Editing a minibinder against a bacterial CENP-V/GFA domain-containing protein

The binder covers a patch of strands and loops on the target, a bacterial CENP-V/GFA domain-containing protein. Isoleucines, glycines and tyrosines line the strands, while the loops present methionine, tryptophan and several charged side chains.

Target sequence: MLPSIGQARRGDPVSPRNDIGTGGRMLKTYRGSCHCGAIRFEADIDLTRPTYRCNCSVCRRNRFWPAIVMPDAFRLLAGEGELVEYRFNSLRHSHHFCRTCGVRPFGIGNNVPDGERIYGVNLGCLEDATPEELDAAPITYVDGAHDNWQQAPTITRYL

Starting binder, 77 residues: QGLLRYLSPDWDDSDDHPWRAYILGQLIFEAKGMTAAEIRALIRRLERLARETTSPSMRRSLEFFIREAEEILRARQ

Co-folded model of the target and the binder:
């Protein structure tokens, strides 16, 4: 069962974070869902920070486009029981998707120490992100198909 | 520092999944807004982590990130 928790430690809305003094913060609370609406969440995201596209076999098939969200900035609102887990790569990786519509609304980092989690929120699932916000989000391409996490693949148009 | 805890030396890197790239990319983004002194301190912490890890794959990733941070320092000249 997903330790649903999106509760963690609620900071104040302006709780200090490792903000390094960039004056114009773009942090917003977005609502997100899978396609059928059974899984719903909120996430506090600064879409001017890096987002990712990976060419590994699972990410390529899902067209997964995550922004990285810390546990205290993610809140699952509904549908924990609708998440189905798929495990792969010798059962070391898992991803979750909606049992009804098949959409992957977010990924959960399973390999973090001490039971802490980190989330990859699929930008295609953000209901109130404007096309302009999405278009402006920087994308870092990752060559997971060749286990090269340090250099973008040479071909990215299909990601 | 929040993101550094996701780079623990005893973290099993044999998974070869994209989360390491995600975390390192976020750290590089943060470093671009740091002062030179802050970046040097970050590099020292990453070098310690690279010495402590028993994972060759994690060490290679940390060494790459250290080079990226050093490039940020050099570009400030």

All structures and binding outcomes here are computed, and none has been measured. Each design edits the working design, the best binder so far.

1. Binder tryptophan 19 goes to asparagine and tyrosine 22 to proline, both in helix 2. Trp19 lies across target Gly107 to Gly109 and Ile118 to Gly120, while Tyr22 meets target Tyr52, Pro66 and Ile68. The edits are expected to lower affinity and are dropped. Asn19 finds no steady contact, and Pro22 loses target Pro66. Lost nonpolar surface and helix strain may both contribute.

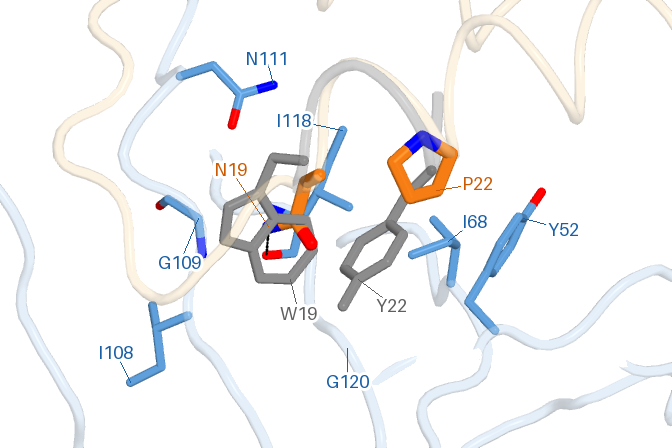
Tryptophan 19 to asparagine and tyrosine 22 to proline, old side chains gray and new orange, with target Tyr52, Ile68 and Ile118 in blue. These views use one predicted model apiece and draw its polar contacts as dashes; some don't hold up in repeat predictions, and the text doesn't count them.

2. Binder arginine 20 goes to tryptophan and tyrosine 22 to valine. Arg20 grazes target Trp149, and Tyr22 hydrogen-bonds through its backbone to target Tyr52. Under these edits, predicted affinity hardly moves, and the working design stands. Trp20 has no steady partner. Val22 still meets target Tyr52 and Ile68, suggesting that a smaller nonpolar side chain can serve.

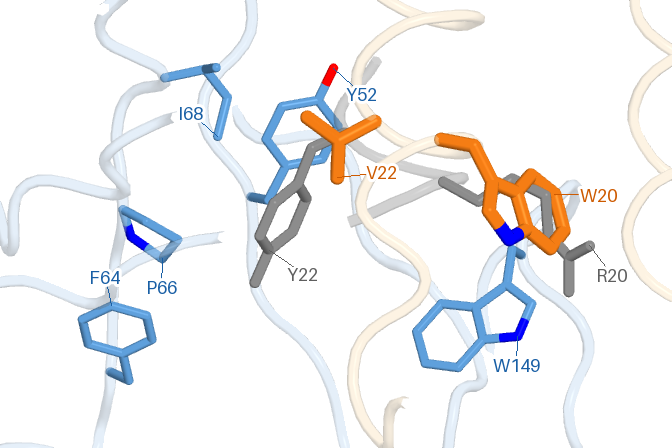
Arginine 20 to tryptophan and tyrosine 22 to valine, with target Tyr52, Ile68 and Trp149.

3. Binder glutamine 26 goes to histidine and phenylalanine 29 to proline, further along helix 2. Gln26 hydrogen-bonds to target Arg49, Tyr52 and the Pro50 backbone, while Phe29 rests on target Arg49 and Pro50. Checked computationally, this looks like a large downgrade and is dropped. His26 retains some hydrogen bonds, and Pro29 touches only target Pro50. Proline, lacking a backbone amide hydrogen, may disrupt the helix, though neither edit is isolated.

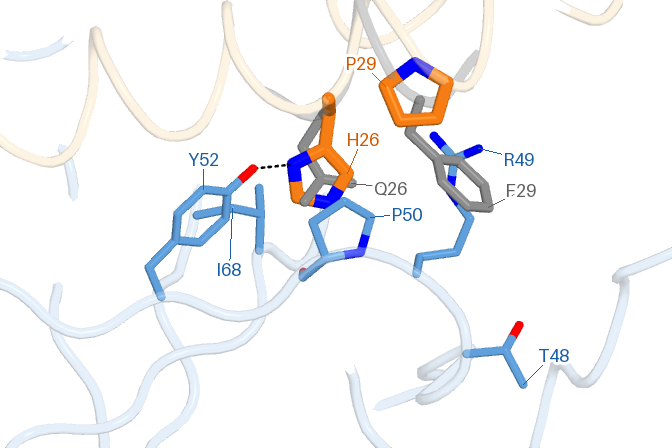
Glutamine 26 to histidine and phenylalanine 29 to proline, with target Arg49, Pro50 and Tyr52.

4. Binder glutamate 30 goes to proline and phenylalanine 64 to isoleucine. Glu30, in helix 2, forms a salt bridge with target Arg49, and Phe64, in helix 4, leans on target Gln150. The pair is expected to lower affinity sharply and is discarded. Ile64 keeps its contact, but Pro30 only brushes the arginine. The missing charge pair and a distorted helix are plausible causes.

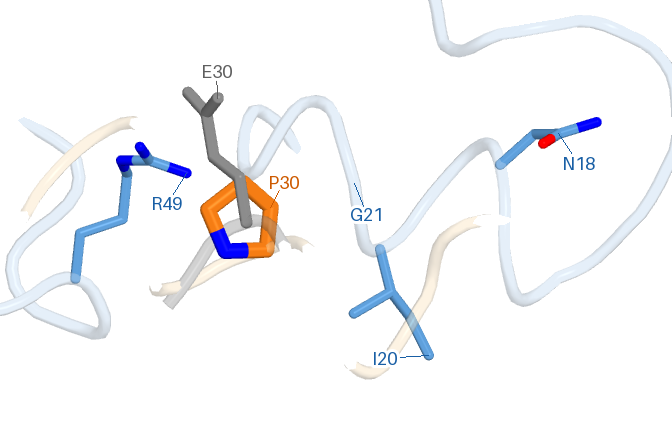
Glutamate 30 to proline, with target Ile20 and Arg49.

5. Binder tryptophan 19 goes to arginine and phenylalanine 64 to tyrosine. The old residues cover the target's glycine-rich patch and Gln150, respectively. Predicted affinity moves far downward, so neither edit stays. Tyr64 adds a hydrogen bond to the target Gln150 backbone, but Arg19 reaches only target Gly109. A flexible, charged chain probably replaces a broad ring poorly.

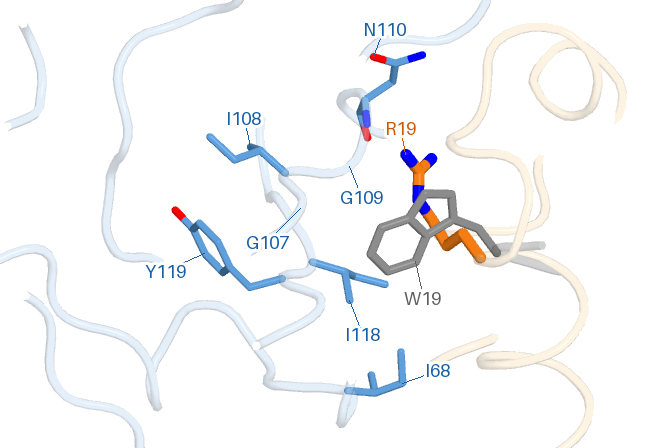
Tryptophan 19 to arginine, with target Gly107, Gly109 and Ile118.

6. Binder histidine 17 and tyrosine 22 both go to phenylalanine. His17, in helix 2, touches target His93, and Tyr22 sits against target Tyr52, Pro66 and Ile68. In the model this looks like a wash, and the working design stands. Phe22 keeps target Tyr52 and Ile68. In a shifted pose, Phe17 takes over target Gly107 and Ile108 from binder Trp19, perhaps just redistributing the packing.

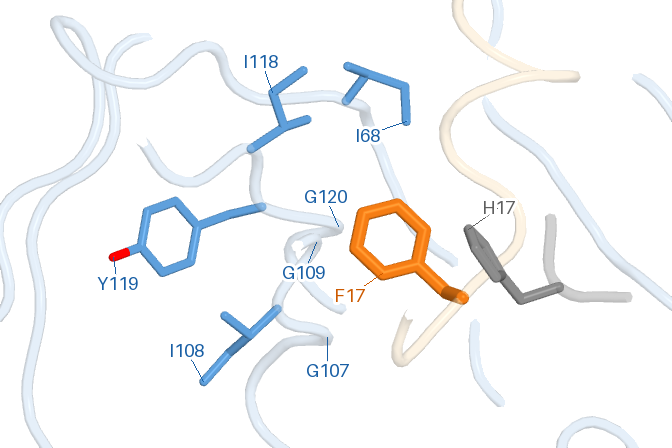
Histidine 17 to phenylalanine, the old binder overlaid on the new pose, with target Gly107, Ile108 and Ile118.

7. Binder tryptophan 19 goes to tyrosine and phenylalanine 29 to isoleucine. Trp19 spans the glycine-rich patch, and Phe29 covers target Arg49 and Pro50. The edits are expected to lower affinity greatly and are dropped. Tyr19 keeps much of the patch and hydrogen-bonds to the target Gly107 backbone, while Ile29 moves to target Asp19. Either original ring may help seat helix 2.

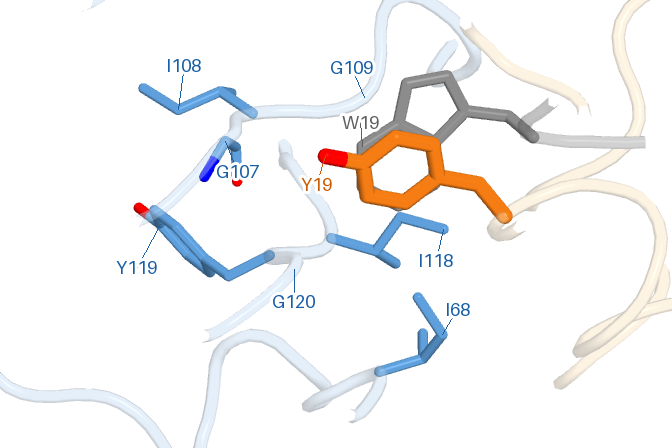
Tryptophan 19 to tyrosine, with target Ile68, Gly107 and Ile118.

8. Binder tyrosine 6 goes to aspartate and tyrosine 22 to glutamate. Tyr6, in helix 1, contacts target Met70, Val112 and Ile118, and Tyr22 contacts target Tyr52, Pro66 and Ile68. Computed affinity falls steeply, and the edits are discarded. The binder cannot be placed reliably, so its new contacts are unknown. Burying carboxylates against these largely nonpolar surfaces is probably costly.

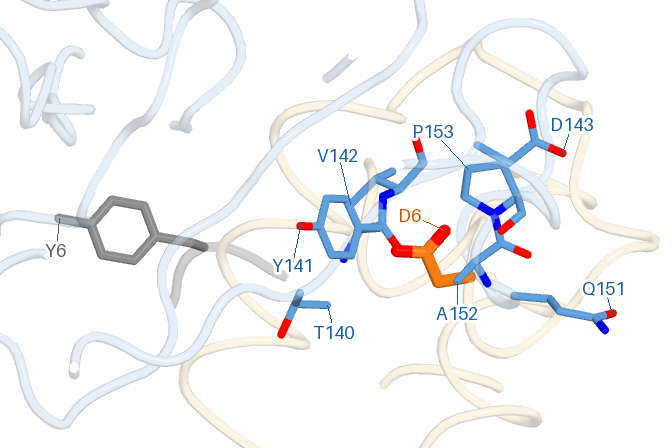
Tyrosine 6 to aspartate, the variant overlaid on the earlier pose, with target Tyr141, Val142 and Asp143.

9. Binder leucine 3 goes to phenylalanine and arginine 20 to asparagine. Leu3, in helix 1, touches target Met70, and Arg20 scarcely reaches target Trp149. Checked computationally, this looks like an upgrade and becomes the working design. The pose shifts, Phe3 spans target Ile68, Met70 and Ile118, and Asn20 hydrogen-bonds to target Asn111. Wider nonpolar contact, the new bond or both could explain the gain.

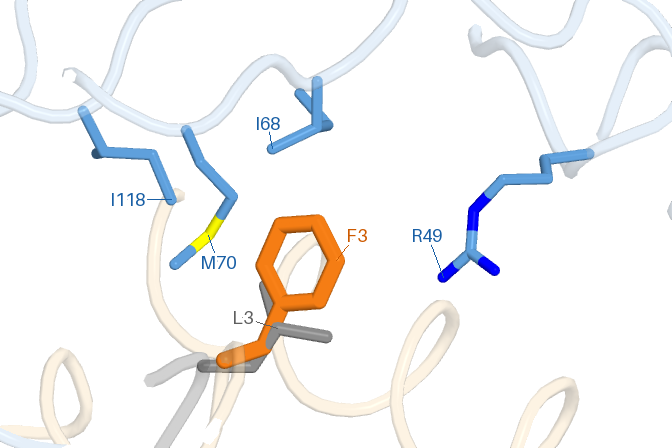
Leucine 3 to phenylalanine, the old binder overlaid on the new pose, with target Ile68, Met70 and Ile118.

10. Binder glutamate 30 and methionine 34 both go to histidine. Glu30 pairs with target Arg49, while Met34, in a loop, has no steady target contact. The edits are expected to lower affinity sharply and are dropped. His30 hydrogen-bonds to the arginine, and His34 remains unengaged. Losing the salt bridge is the likelier cause, though an effect on the binder's fold is possible.

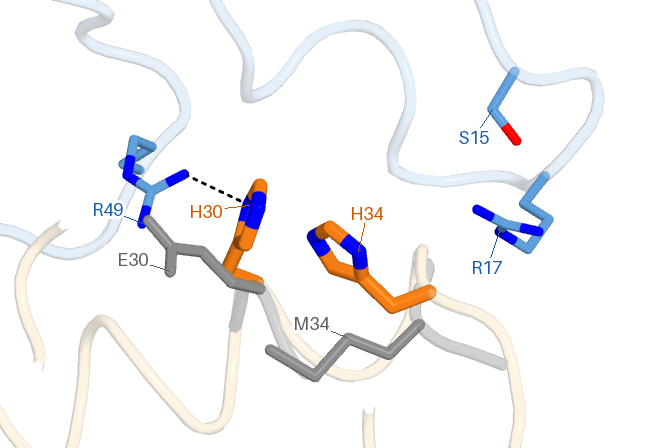
Glutamate 30 and methionine 34 to histidine, with target Arg17 and Arg49.

11. Binder proline 18 goes to valine and alanine 21 to glutamine. Both sit in helix 2 against target Trp149. Under these edits, modelled affinity stays about level, and neither is kept. Both new residues still touch that tryptophan, and Gln21 hydrogen-bonds to its backbone. Contacts lost elsewhere may offset the bond.

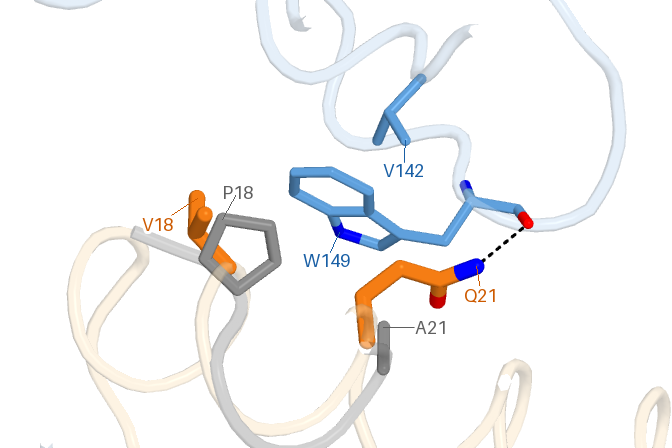
Proline 18 to valine and alanine 21 to glutamine, with target Val142 and Trp149.

12. Binder histidine 17 goes to phenylalanine and glutamine 26 to glutamate. His17 now touches target Phe88, and Gln26 bonds to target Arg49, Pro50 and Tyr52. In the model this looks like a downgrade and is dropped. Phe17 meets target Cys59, Phe64 and His93. Glu26 gains a salt bridge to target Arg49 but loses the Pro50 backbone bond. That loss may matter, since a carboxylate cannot replace glutamine as a donor.

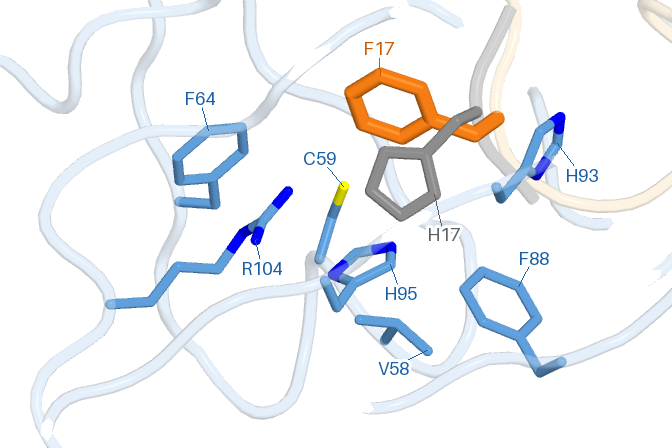
Histidine 17 to phenylalanine, with target Cys59, Phe64, Phe88 and His93.

13. Binder proline 18 goes to glutamate and phenylalanine 64 to histidine. The old residues rest on target Trp149 and Gln150, respectively. The pair is expected to raise affinity and joins the working design. Both contacts persist, and in a shifted pose binder Ser57 and Arg60 hydrogen-bond to the target Asp147 backbone. Better seating of helix 4 may be responsible, but neither edit can be credited alone.

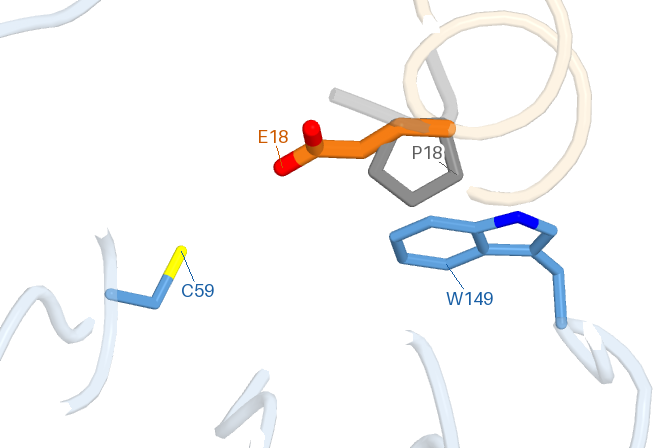
Proline 18 to glutamate, with target Cys59 and Trp149.

14. Binder aspartate 12 goes to valine and phenylalanine 29 to tyrosine. Asp12, in a loop, now lacks a steady partner, and Phe29 lies on target Arg49 and Pro50. Predicted affinity barely moves, so the working design stands. Val12 is also unengaged, while Tyr29 keeps the ring's contacts and hydrogen-bonds to target Thr48. The site appears to accept a hydroxyl without clear benefit.

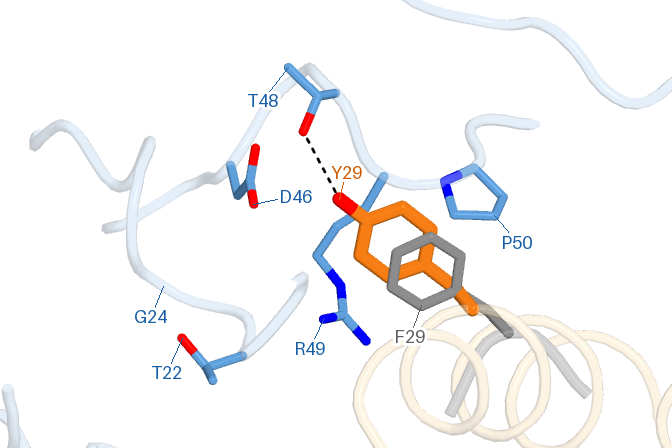
Phenylalanine 29 to tyrosine, with target Thr48, Arg49 and Pro50.

15. Binder glutamine 26 goes to proline and phenylalanine 29 to tyrosine. Both old residues engage target Arg49 and Pro50, and Gln26 also meets target Tyr52 and Ile68. Checked computationally, this looks like a large downgrade and is discarded. Tyr29 preserves the ring's packing, but Pro26 keeps only target Ile68. Since Tyr29 is tolerated in design 14, proline is probably responsible, through lost hydrogen bonds and helix strain.

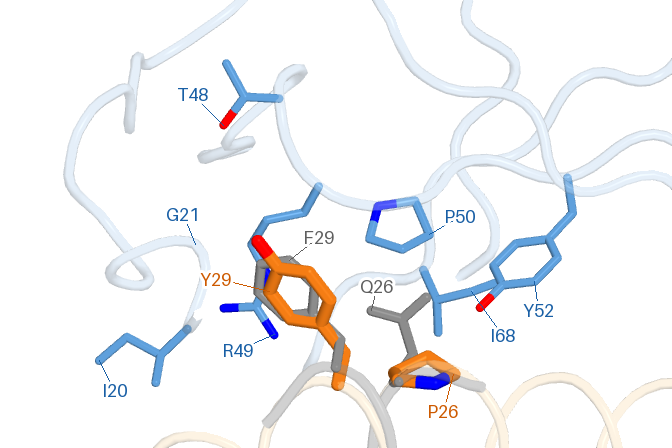
Glutamine 26 to proline and phenylalanine 29 to tyrosine, with target Arg49, Pro50, Tyr52 and Ile68.

16. Binder serine 8 goes to asparagine and glutamine 26 to tryptophan. Ser8, in a loop, skims target Asn111, and Gln26 bonds to target Arg49, Pro50 and Tyr52. The edits are expected to lower affinity greatly and are dropped. Asn8 grazes target Val112, while Trp26 lies on target Arg49 and Ile68 without hydrogen bonds. Bulk seems a poor substitute for that polar network.

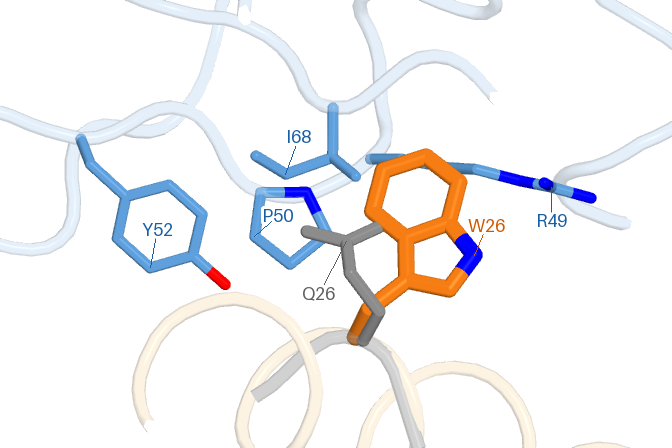
Glutamine 26 to tryptophan, with target Arg49, Pro50, Tyr52 and Ile68.

The best overall is design 13, carrying leucine 3 to phenylalanine, proline 18 to glutamate, arginine 20 to asparagine and phenylalanine 64 to histidine. It is predicted to bind far better than the start, with a confidently modelled interface.

Final binder: QGFLRYLSPDWDDSDDHEWNAYILGQLIFEAKGMTAAEIRALIRRLERLARETTSPSMRRSLEHFIREAEEILRARQ

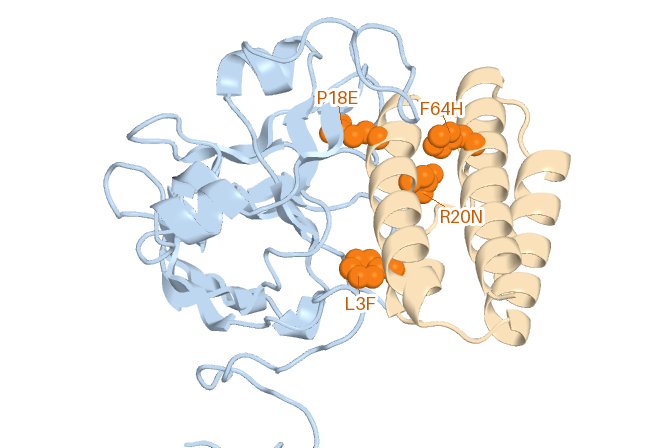
The whole final complex, target pale blue and binder pale orange, with side chains that differ from the start as orange spheres.

The predictions favor an interface built around binder helix 2, although paired edits leave individual roles inferred. They favor tryptophan at 19 over the target's glycine-rich patch, and glutamine at 26 bonding to target Arg49, Pro50 and Tyr52. Beside target Arg49, they favor an aromatic ring at 29 and a carboxylate at 30. Binder position 22 accepts tyrosine, phenylalanine or valine.

On the flanks, they favor binder Phe3 and Tyr6 against target Met70, with Asn20 accompanying Phe3, and binder Glu18 and His64 together at target Trp149 and Gln150. They disfavor replacing binder Trp19, Gln26 or Glu30, placing acids at 6 and 22 together, and putting proline at 22, 26, 29 or 30.